# Sequential CDR changes in a nanobody against a Deinococcus DUF5615 domain-containing protein

## The site and the starting design

The target is a DUF5615 domain-containing protein from *Deinococcus*; the sequence used may represent one domain of it. The modelled site poses a mixed chemical problem. Acidic side chains (E22, E23, E91, E98) lie close to bulky aromatic ones (Y6, F20, W24, W94), while the loop at N2, P3 and H4 offers polar backbone groups. A binder must therefore satisfy negative charge and cover greasy surface within a small area.

Target sequence: MNPHGYLLDENLSPRLRLGFAEEWRVVHARELGDQPTDLALWEYARAERLVLVTKDADFTDMALLQGHPPPWVVRLHCGNLRARDMRLFLEAHWQTVEARLPECGVINVYPDRVEGLILAAGP

The binder is a nanobody, a single antibody domain that contacts its target mainly through three loops, CDR1, CDR2 and CDR3. Residues are numbered sequentially along each chain, not by an antibody scheme.

Starting nanobody: QVQLVETGGGLVQAGGSLRLSCATSGFNVSFRAMGWYRQAPGKERELVASITSGGNANYADSVKGRFTISRDNAKNTISLEMNSLKPDDTAVYYCNIRSPFGRPGDNWGQGTQVTVSS

The two are predicted to dock like this:
Amino acid sequence: MNPHGYLLDENLSPRLRLGFAEEWRVVHARELGDQPTDLALWEYARAERLVLVTKDADFTDMALLQGHPPPWVVRLHCGNLRARDMRLFLEAHWQTVEARLPECGVINVYPDRVEGLILAAGP
Amino acid sequence: QVQLVETGGGLVQAGGSLRLSCATSGFNVSFRAMGWYRQAPGKERELVASITSGGNANYADSVKGRFTISRDNAKNTISLEMNSLKPDDTAVYYCNIRSPFGRPGDNWGQGTQVTVSS
């Protein structure tokens, strides 16, 4: 089962989508309404088979509880970066992130490494 | 080791058709976005068509409506069906991995020559 696109969490700049190739569906949390809850973002990403890009541990916790993708969670451990620097951060690591998809349900991206987690077996 | 082998090029009259094939190995193509690129003599390599792992395709304006990219994950191949060919389509054609941010992979095949005569 392959991801169909990306969902950017509300604390990531909407301008980050400008760095993505045109063939990818990229949705920003603000497009889903005024201040959507973490659960609403989760359920949308699950139903639409999206990779949830976030800085929050809460989505990682939700992935562990569910035990299987979709959604996939890419958690960024980079602090507060402006959109340009965030794009450069993602571009520097993205080949390694893609190597973990779709097998890893959670992918942690640090400045110096990428760590993937295969979730517990689902059905 | 990522490997990409392009085939299916040749000489064709304007208005004709060709189908290019890209055999991939050294990575799981099913999980990758892929692109077809072309390079005419003296010009930079340009993206012609791309396809996500989920099957969503995009095309350069110059080929839209004439070219169709497809993938066959069971055969580890990406194809480009080219119809209504024009002399301006003459180039060496390459396939490659395409990152979500539009960057091709670091490894290129030898490509396949497409020559369209008027």
């Amino acid at each position: 089962m392959n991801p169909h696109g990306y969902l950017l969490d509300e604390n990531l700049s909407p301008r980050l989508r400008l760095g993505f190739a045109e063939e990818w569906r990229v949705v920003h949390a603000r497009e889903l309404g005024d201040q959507p809850t973490d659960l609403a973002l989760w359920e949308y990403a699950r139903a639409e088979r999206l990779v949830l890009v976030t800085k929050d541990a809460d989505f990682t916790d939700m992935a562990l509880l569910q035990g299987h993708p979709p959604p996939w969670v890419v958690r960024l451990h980079c602090g507060n970066l402006r959109a340009r620097d965030m794009r450069l951060f993602l571009e520097a690591h993205w080949q390694t992130v893609e190597a973990r998809l779709p097998e890893c349900g959670v992918i942690n991206v640090y400045p110096d490494r990428v760590e993937g987690l295969i979730l517990a077996a689902g059905p | 080791q990522v490997q990409l082998v392009e085939t299916g090029g040749g000489l064709v009259q304007a208005g004709g058709s060709l189908r290019l094939s890209c055999a991939t190995s050294g990575f799981n193509v099913s999980f990758r976005a892929m692109g077809w690129y072309r390079q005419a003599p003296g010009k930079e390599r340009e993206l012609v068509a791309s396809i996500t792992s989920g099957g969503n395709a995009n095309y350069a304006d110059s080929v839209k409506g004439r070219f169709t990219i497809s993938r066959d994950n069971a055969k580890n191949t990406i194809s480009l069906e080219m119809n209504s060919l024009k002399p301006d389509d003459t180039a060496v054609y390459y396939c490659n991995i395409r990152s979500p941010f539009g960057r091709p992979g670091d490894n290129w095949g030898q490509g396949t020559q497409v020559t369209v005569s008027s």

In the starting model, R32 in CDR1 formed a salt bridge with target E98. In CDR2, S50 hydrogen-bonded to target E23, and T52 lay against E23 and W24. In CDR3, R98 paired with E23, P100 sat among Y6, F20, W94 and E98, and F101 reached G19, F20, L90, E91 and W94.

Both the structures and the binding outcomes below were computed, the outcomes being derived from interface scores on predicted structures; nothing was measured. Each mutant was compared with the baseline, meaning the best design up to that point.

## R98K

The first mutant carried a single change in CDR3, R98K, and was less likely to bind than the baseline, by the model. R98 had packed on target E23 and formed a salt bridge with it. K98 was not placed confidently, so no replacement contact could be read. Both side chains are positively charged, so charge alone does not account for the loss; arginine's broader, flatter charged group may have suited E23 better. The starting design remained the baseline.

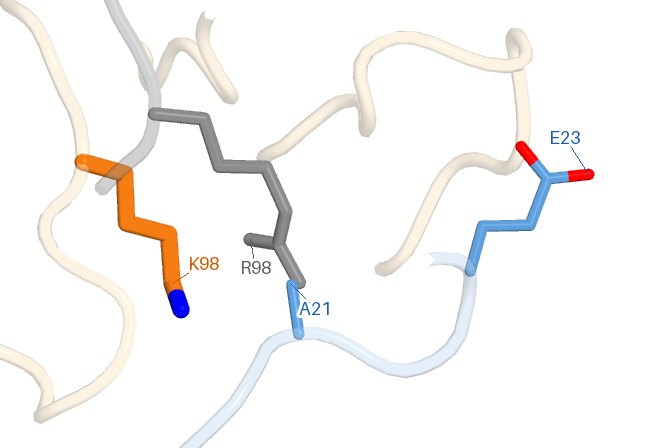
R98K, with the old side chain in gray, the new one in orange and target residues A21 and E23 in blue. In every panel, a dashed line is a polar contact in that particular model; the discussion ignores those that don't recur across predictions.

## P100N

This mutant replaced the CDR3 proline at position 100 with asparagine, and the modelled interface improved. P100 had packed on Y6, F20, W94 and E98 of the target and shared a backbone–backbone hydrogen bond with A21. N100 kept only the packing on F20, but its side chain hydrogen-bonded to the backbone of A21 and to E98, and its own backbone also bonded to E98. Nearby, S99 gained a hydrogen bond to E98, and F101 gained a backbone–backbone bond with G19 and packing on R87. The polar side chain probably helped by meeting polar groups that proline's ring could not. P100N became the new baseline.

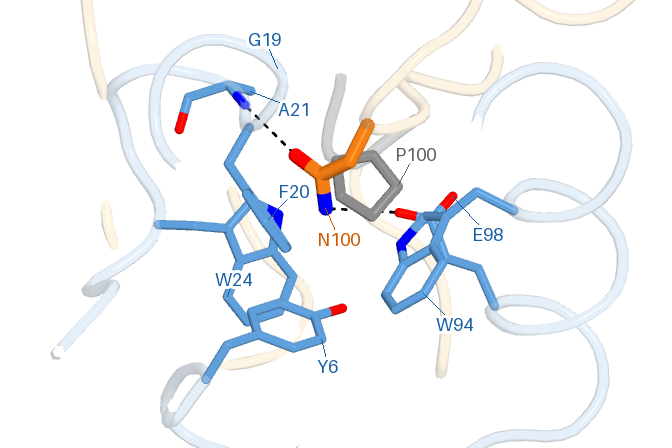
P100N beside target residues Y6, G19, F20, A21, W24, W94 and E98.

## G54N

The change here was G54N, in CDR2, and it made the design more likely to bind, by the model. G54 had no steady contact with the target, as might be expected of a residue without a side chain. N54 packed on target H4, and F101, in CDR3, additionally reached L16. The likeliest reason is simply that a side chain now occupied space glycine had left empty. The mutant was carried forward.

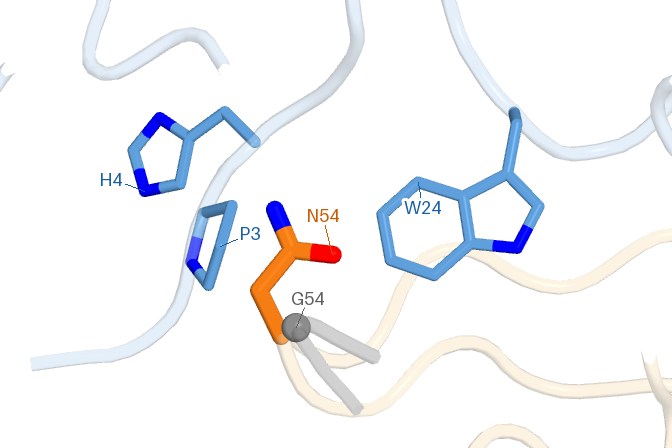
G54N near target residues P3, H4 and W24.

## R98K/S99G/N100G

Three neighbouring CDR3 changes were made together: R98K, S99G and N100G. The modelled interface deteriorated greatly. In the baseline, R98 held its salt bridge with E23 and also packed on A21, S99 hydrogen-bonded to E98, and N100 made its contacts with F20, A21 and E98. None of the three new residues was placed with confidence. The two glycines removed side chains that had been bonding to the target and probably made the loop more flexible, but this mutant alone could not apportion the loss among its changes. The baseline was unchanged.

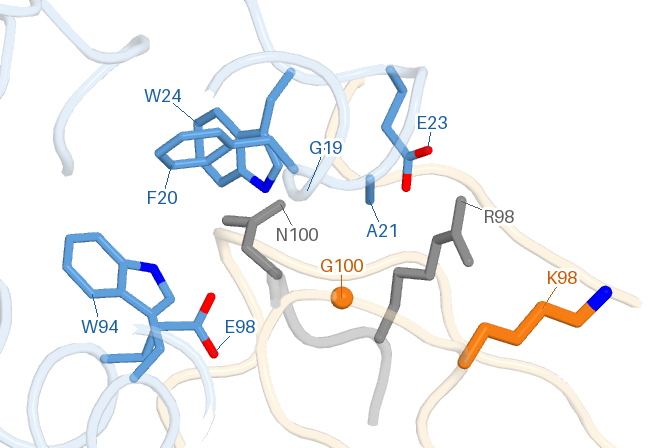
N100G and R98K from the triple mutant, with target residues G19, F20, A21, E23, W24, W94 and E98.

## R98K on the P100N/G54N background

R98K was then made alone on the same baseline, and this mutant too was far less likely to bind, by the model. The contacts at stake were again the salt bridge with E23 and the packing on A21 and E23, and K98 again had no reliable placement. The lysine change was thus sufficient by itself for a large predicted loss, although the effects of S99G and N100G remained unresolved. As before, the preserved positive charge suggests that arginine's larger, flatter head group mattered. The baseline stood.

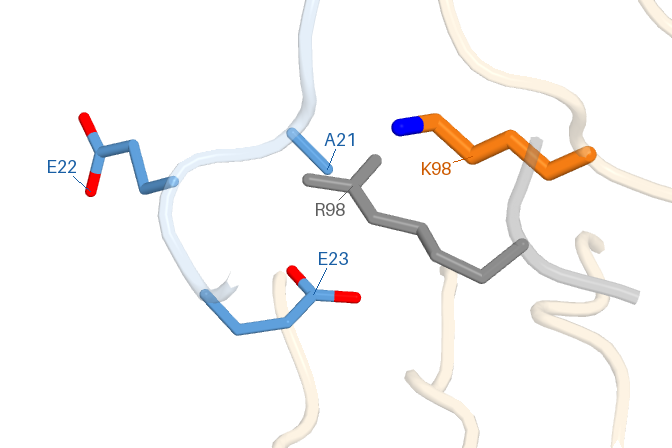
R98K alone, with target residues A21, E22 and E23.

## A33P

In CDR1, A33P produced a mutant whose modelled interface was much worse than the baseline's. A33 had packed on target W24; P33 could not be placed confidently. Proline's ring restricts the backbone, which may have disturbed the loop. The change was not retained.

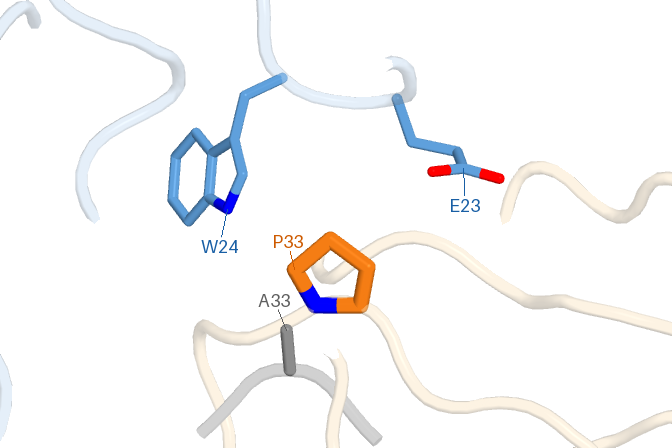
A33P next to target residues E23 and W24.

## T52L/A57T/N100A

This mutant combined two CDR2 changes, T52L and A57T, with N100A in CDR3. It was more likely to bind than the baseline, by the model. L52 touched the same target residues as T52 had, E23 and W24, while position 57 had no steady contact before or after. A100 gave up the asparagine side chain's hydrogen bonds but packed on Y6, F20 and W24, regained a backbone–backbone bond with A21 and kept its backbone bond to E98.

Elsewhere the picture was mixed. R32 lost its salt bridge with E98 but still packed on it, N54 lost its packing on H4, R98 exchanged packing on A21 for packing on W24, and S99 packed on Q95. More nonpolar surface near the aromatic residues may have outweighed the lost polar contacts, but the three changes were not separated and none can be credited alone. All three entered the new baseline.

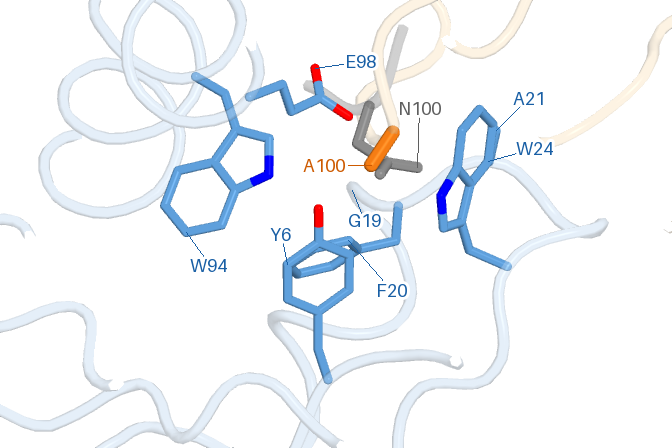
N100A from the triple mutant, with target residues Y6, G19, F20, A21, W24, W94 and E98.

## A100L

A100L enlarged the nonpolar side chain at the same CDR3 position, and the modelled interface deteriorated sharply. A100 had packed on Y6, F20 and W24 while its backbone bonded to A21 and E98; L100 had no dependable position in the model. Leucine is also nonpolar, so size is the more likely problem: the space that held alanine may have been too tight. Alanine stayed in the baseline.

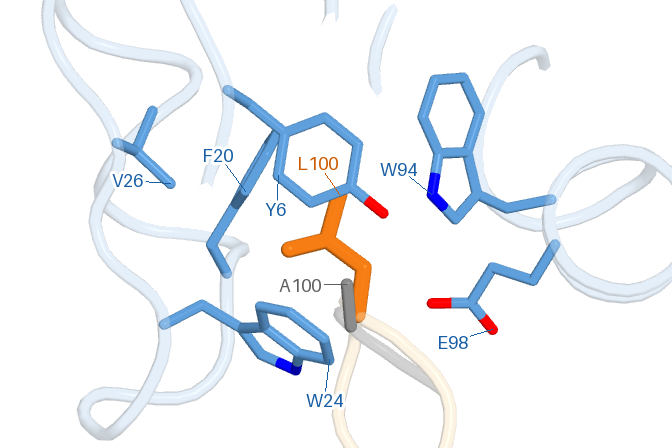
A100L among target residues Y6, F20, W24, V26, W94 and E98.

## R98K on the T52L/A57T/N100A background

With the neighbouring residues altered, R98K was tested again and was far less likely to bind, by the model. This time K98 was seen clearly and kept the salt bridge with E23, but the packing of R98 on W24 was gone. A backbone bond from S53 to N2 and the packing of S99 on Q95 and A100 on F20 also disappeared, while F101 gained R87 and R103 gained a backbone bond to Q95. A salt bridge alone was evidently not enough in the model; arginine's flat group may suit the tryptophan better than lysine's slender chain. Arginine was kept.

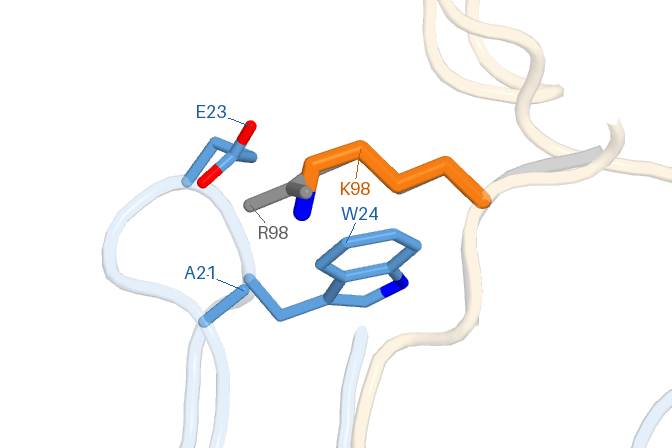
R98K with target residues A21, E23 and W24.

## A100G

A100G removed the single methyl group of A100, and the predicted loss was large. The backbone hydrogen bonds to A21 and E98 survived, and one to F20 was added, but the packing on Y6, F20 and W24 vanished. R32 also lost its packing on E98, R98 its packing on W24, and S99 its hydrogen bond to E98. Glycine has no side chain to fill the space and allows a looser loop, either of which could explain the result. The baseline was unaltered.

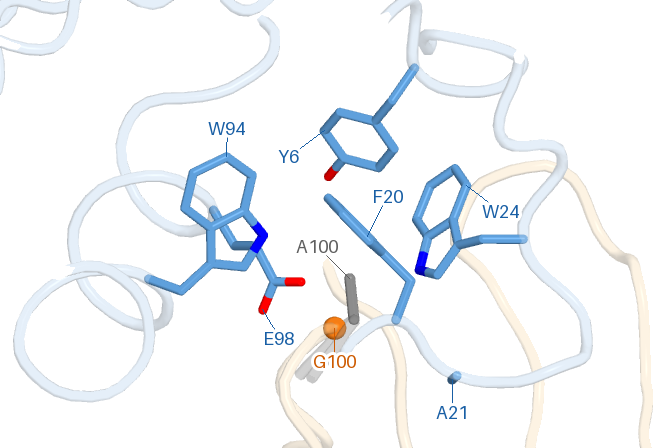
A100G with target residues Y6, F20, A21, W24, W94 and E98.

## S50N

In CDR2, S50N gave a mutant that was less likely to bind, by the model. The hydrogen bond to target E23 was present with either residue. F101 gained packing on R87, and A100 lost its packing on F20. The bulkier asparagine may have fitted less comfortably, but the contacts at position 50 do not explain the loss. Serine remained.

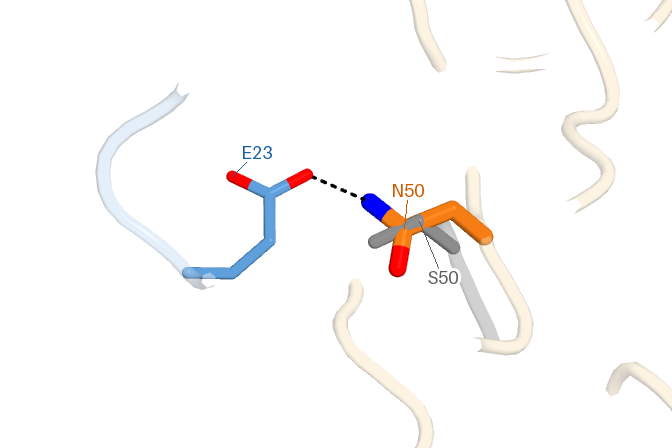
S50N facing target residue E23.

## A33P on the T52L/A57T/N100A background

A33P was repeated on the newer baseline, and again the modelled interface was far worse. Here P33 was placed confidently and still packed on W24, just as A33 had. The listed contacts therefore offer no explanation; the strain that proline's ring can impose on a backbone is a reasonable suspicion. Alanine was retained.

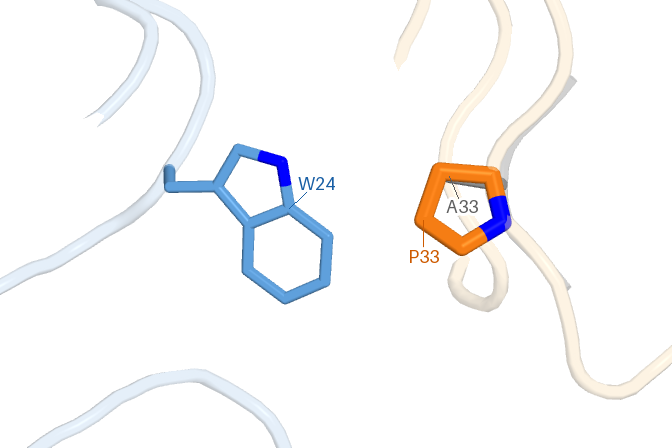
A33P against target residue W24.

## N54H

N54H, in CDR2, improved the modelled interface. N54 had made only faint contact with P3 and H4. The side chain of H54 hydrogen-bonded to the backbone of P3 and packed on H4. F101 also gained packing on R87 and R103 a backbone bond to Q95, while S99 lost its packing on Q95. Histidine pairs an aromatic ring with polar nitrogens, which plausibly suited a neighbouring histidine and an exposed backbone group. This mutant became the baseline.

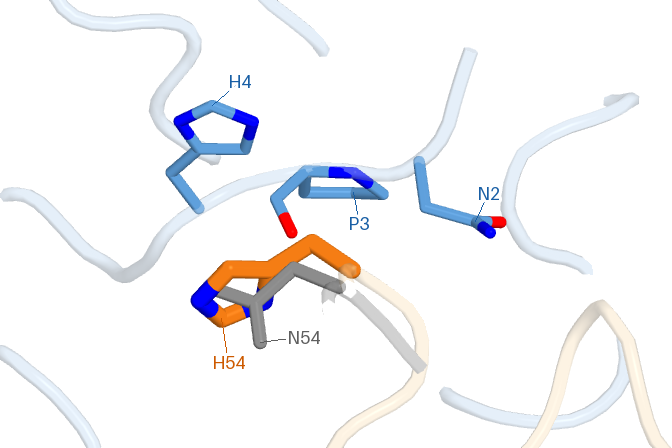
N54H with target residues N2, P3 and H4.

## S50T

S50T was essentially neutral: the mutant was about as likely to bind as the baseline, by the model. T50 kept the hydrogen bond to E23 and added some packing on it. Threonine retains serine's hydroxyl group, which probably explains why so little changed. The baseline kept serine.

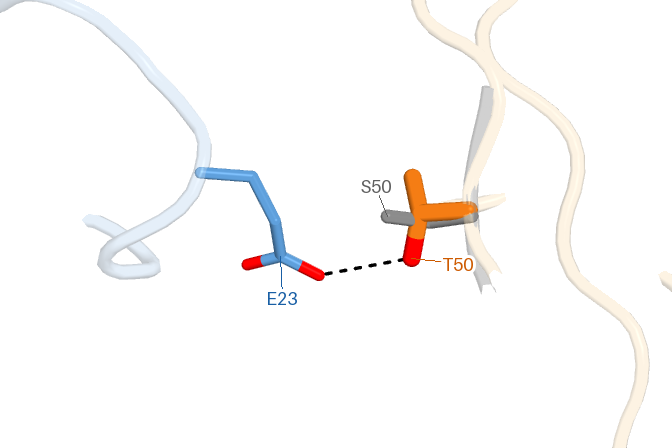
S50T beside target residue E23.

## L52D

L52D put an acid in CDR2, and the mutant was far less likely to bind, by the model. L52 had packed on E23 and W24; D52 was not confidently placed. A negative charge close to target E23 would be expected to repel it, and the nonpolar contact with W24 would suffer too. Leucine was kept.

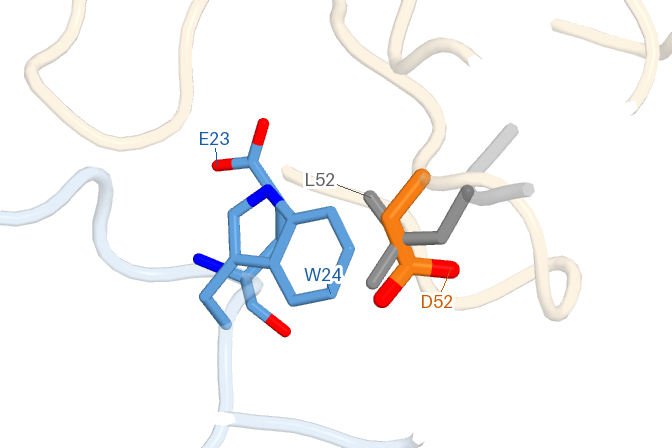
L52D near target residues E23 and W24.

## L52I

L52I exchanged leucine for an isomer of the same size, yet the modelled interface again deteriorated greatly. I52 still packed on E23 and W24, and N58 gained a hydrogen bond to E22, but H54 lost its bond to the backbone of P3. Isoleucine branches closer to the backbone, so shape may have mattered, though the contacts at position 52 do not show how. The baseline held.

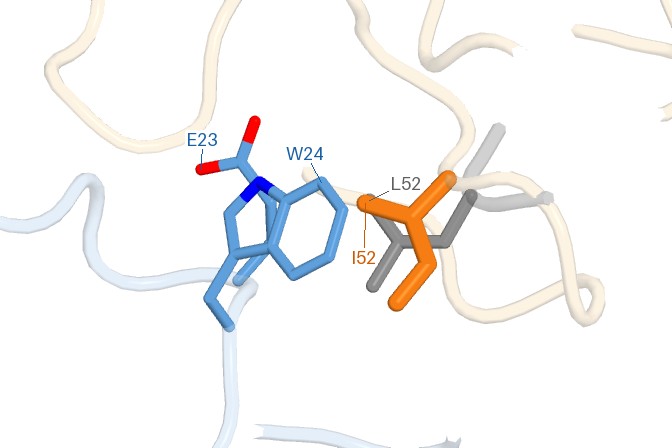
L52I near target residues E23 and W24.

## S30Y/R32Y/F101N

This mutant joined two CDR1 changes, S30Y and R32Y, to F101N in CDR3, and was far less likely to bind, by the model. S30 had made a backbone hydrogen bond to N2, R32 had packed on E98 and A99, and F101 had packed on L16, G19, F20, R87, L90, E91 and W94. No new residue was placed with confidence. Replacing a large aromatic side chain with a small polar one could plausibly forfeit much of that packing, but the three effects were never separated.

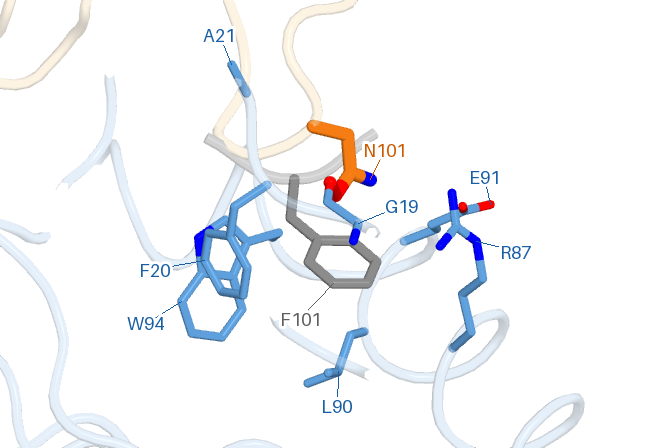
F101N from the triple mutant, with target residues G19, F20, A21, R87, L90, E91 and W94.

## The best design

The best design overall was the N54H mutant, which differed from the start by T52L, G54H, A57T and P100A. By the model, it was far more likely to bind than the starting design.

Final nanobody: QVQLVETGGGLVQAGGSLRLSCATSGFNVSFRAMGWYRQAPGKERELVASILSHGNTNYADSVKGRFTISRDNAKNTISLEMNSLKPDDTAVYYCNIRSAFGRPGDNWGQGTQVTVSS

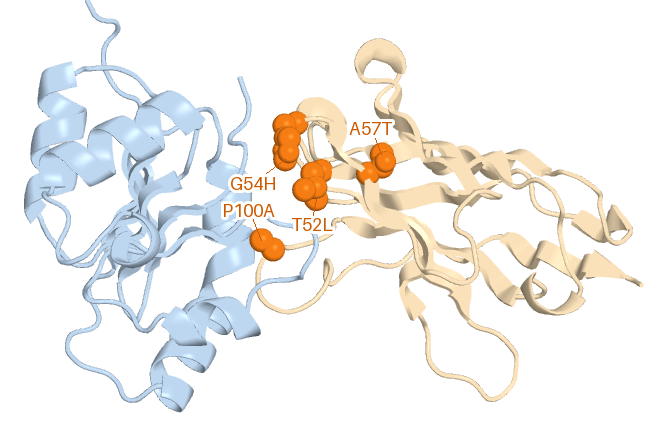
The whole modelled complex, with the target in pale blue, the binder in pale orange and the side chains that differ from the start as orange spheres.

## What this target wants from a binder

The predictions favor a CDR3 built around three neighbouring positions. Position 98 should be arginine, which can pair with E23 and lie against W24; lysine lost every time, even when its salt bridge survived. Position 100 appears to want a small side chain with some substance: alanine was kept, while leucine and glycine both fared far worse. Asparagine also improved on proline there, and alanine's advantage over asparagine was seen only alongside two other changes. Position 101 fills the broad patch around F20, L90 and W94, so a large aromatic residue seems prudent, although its replacement was tested only in company.

In CDR2, position 52 favors leucine against E23 and W24; aspartate and isoleucine should be avoided, though leucine itself arrived with other changes. Position 54 rewards a side chain that reaches the P3–H4 loop, with histidine preferred to asparagine and asparagine to glycine. Position 50 suits a small hydroxyl residue facing E23, serine or threonine, rather than asparagine. In CDR1, position 33 should remain alanine beside W24, and proline should be avoided. The value of threonine at position 57 remains untested on its own.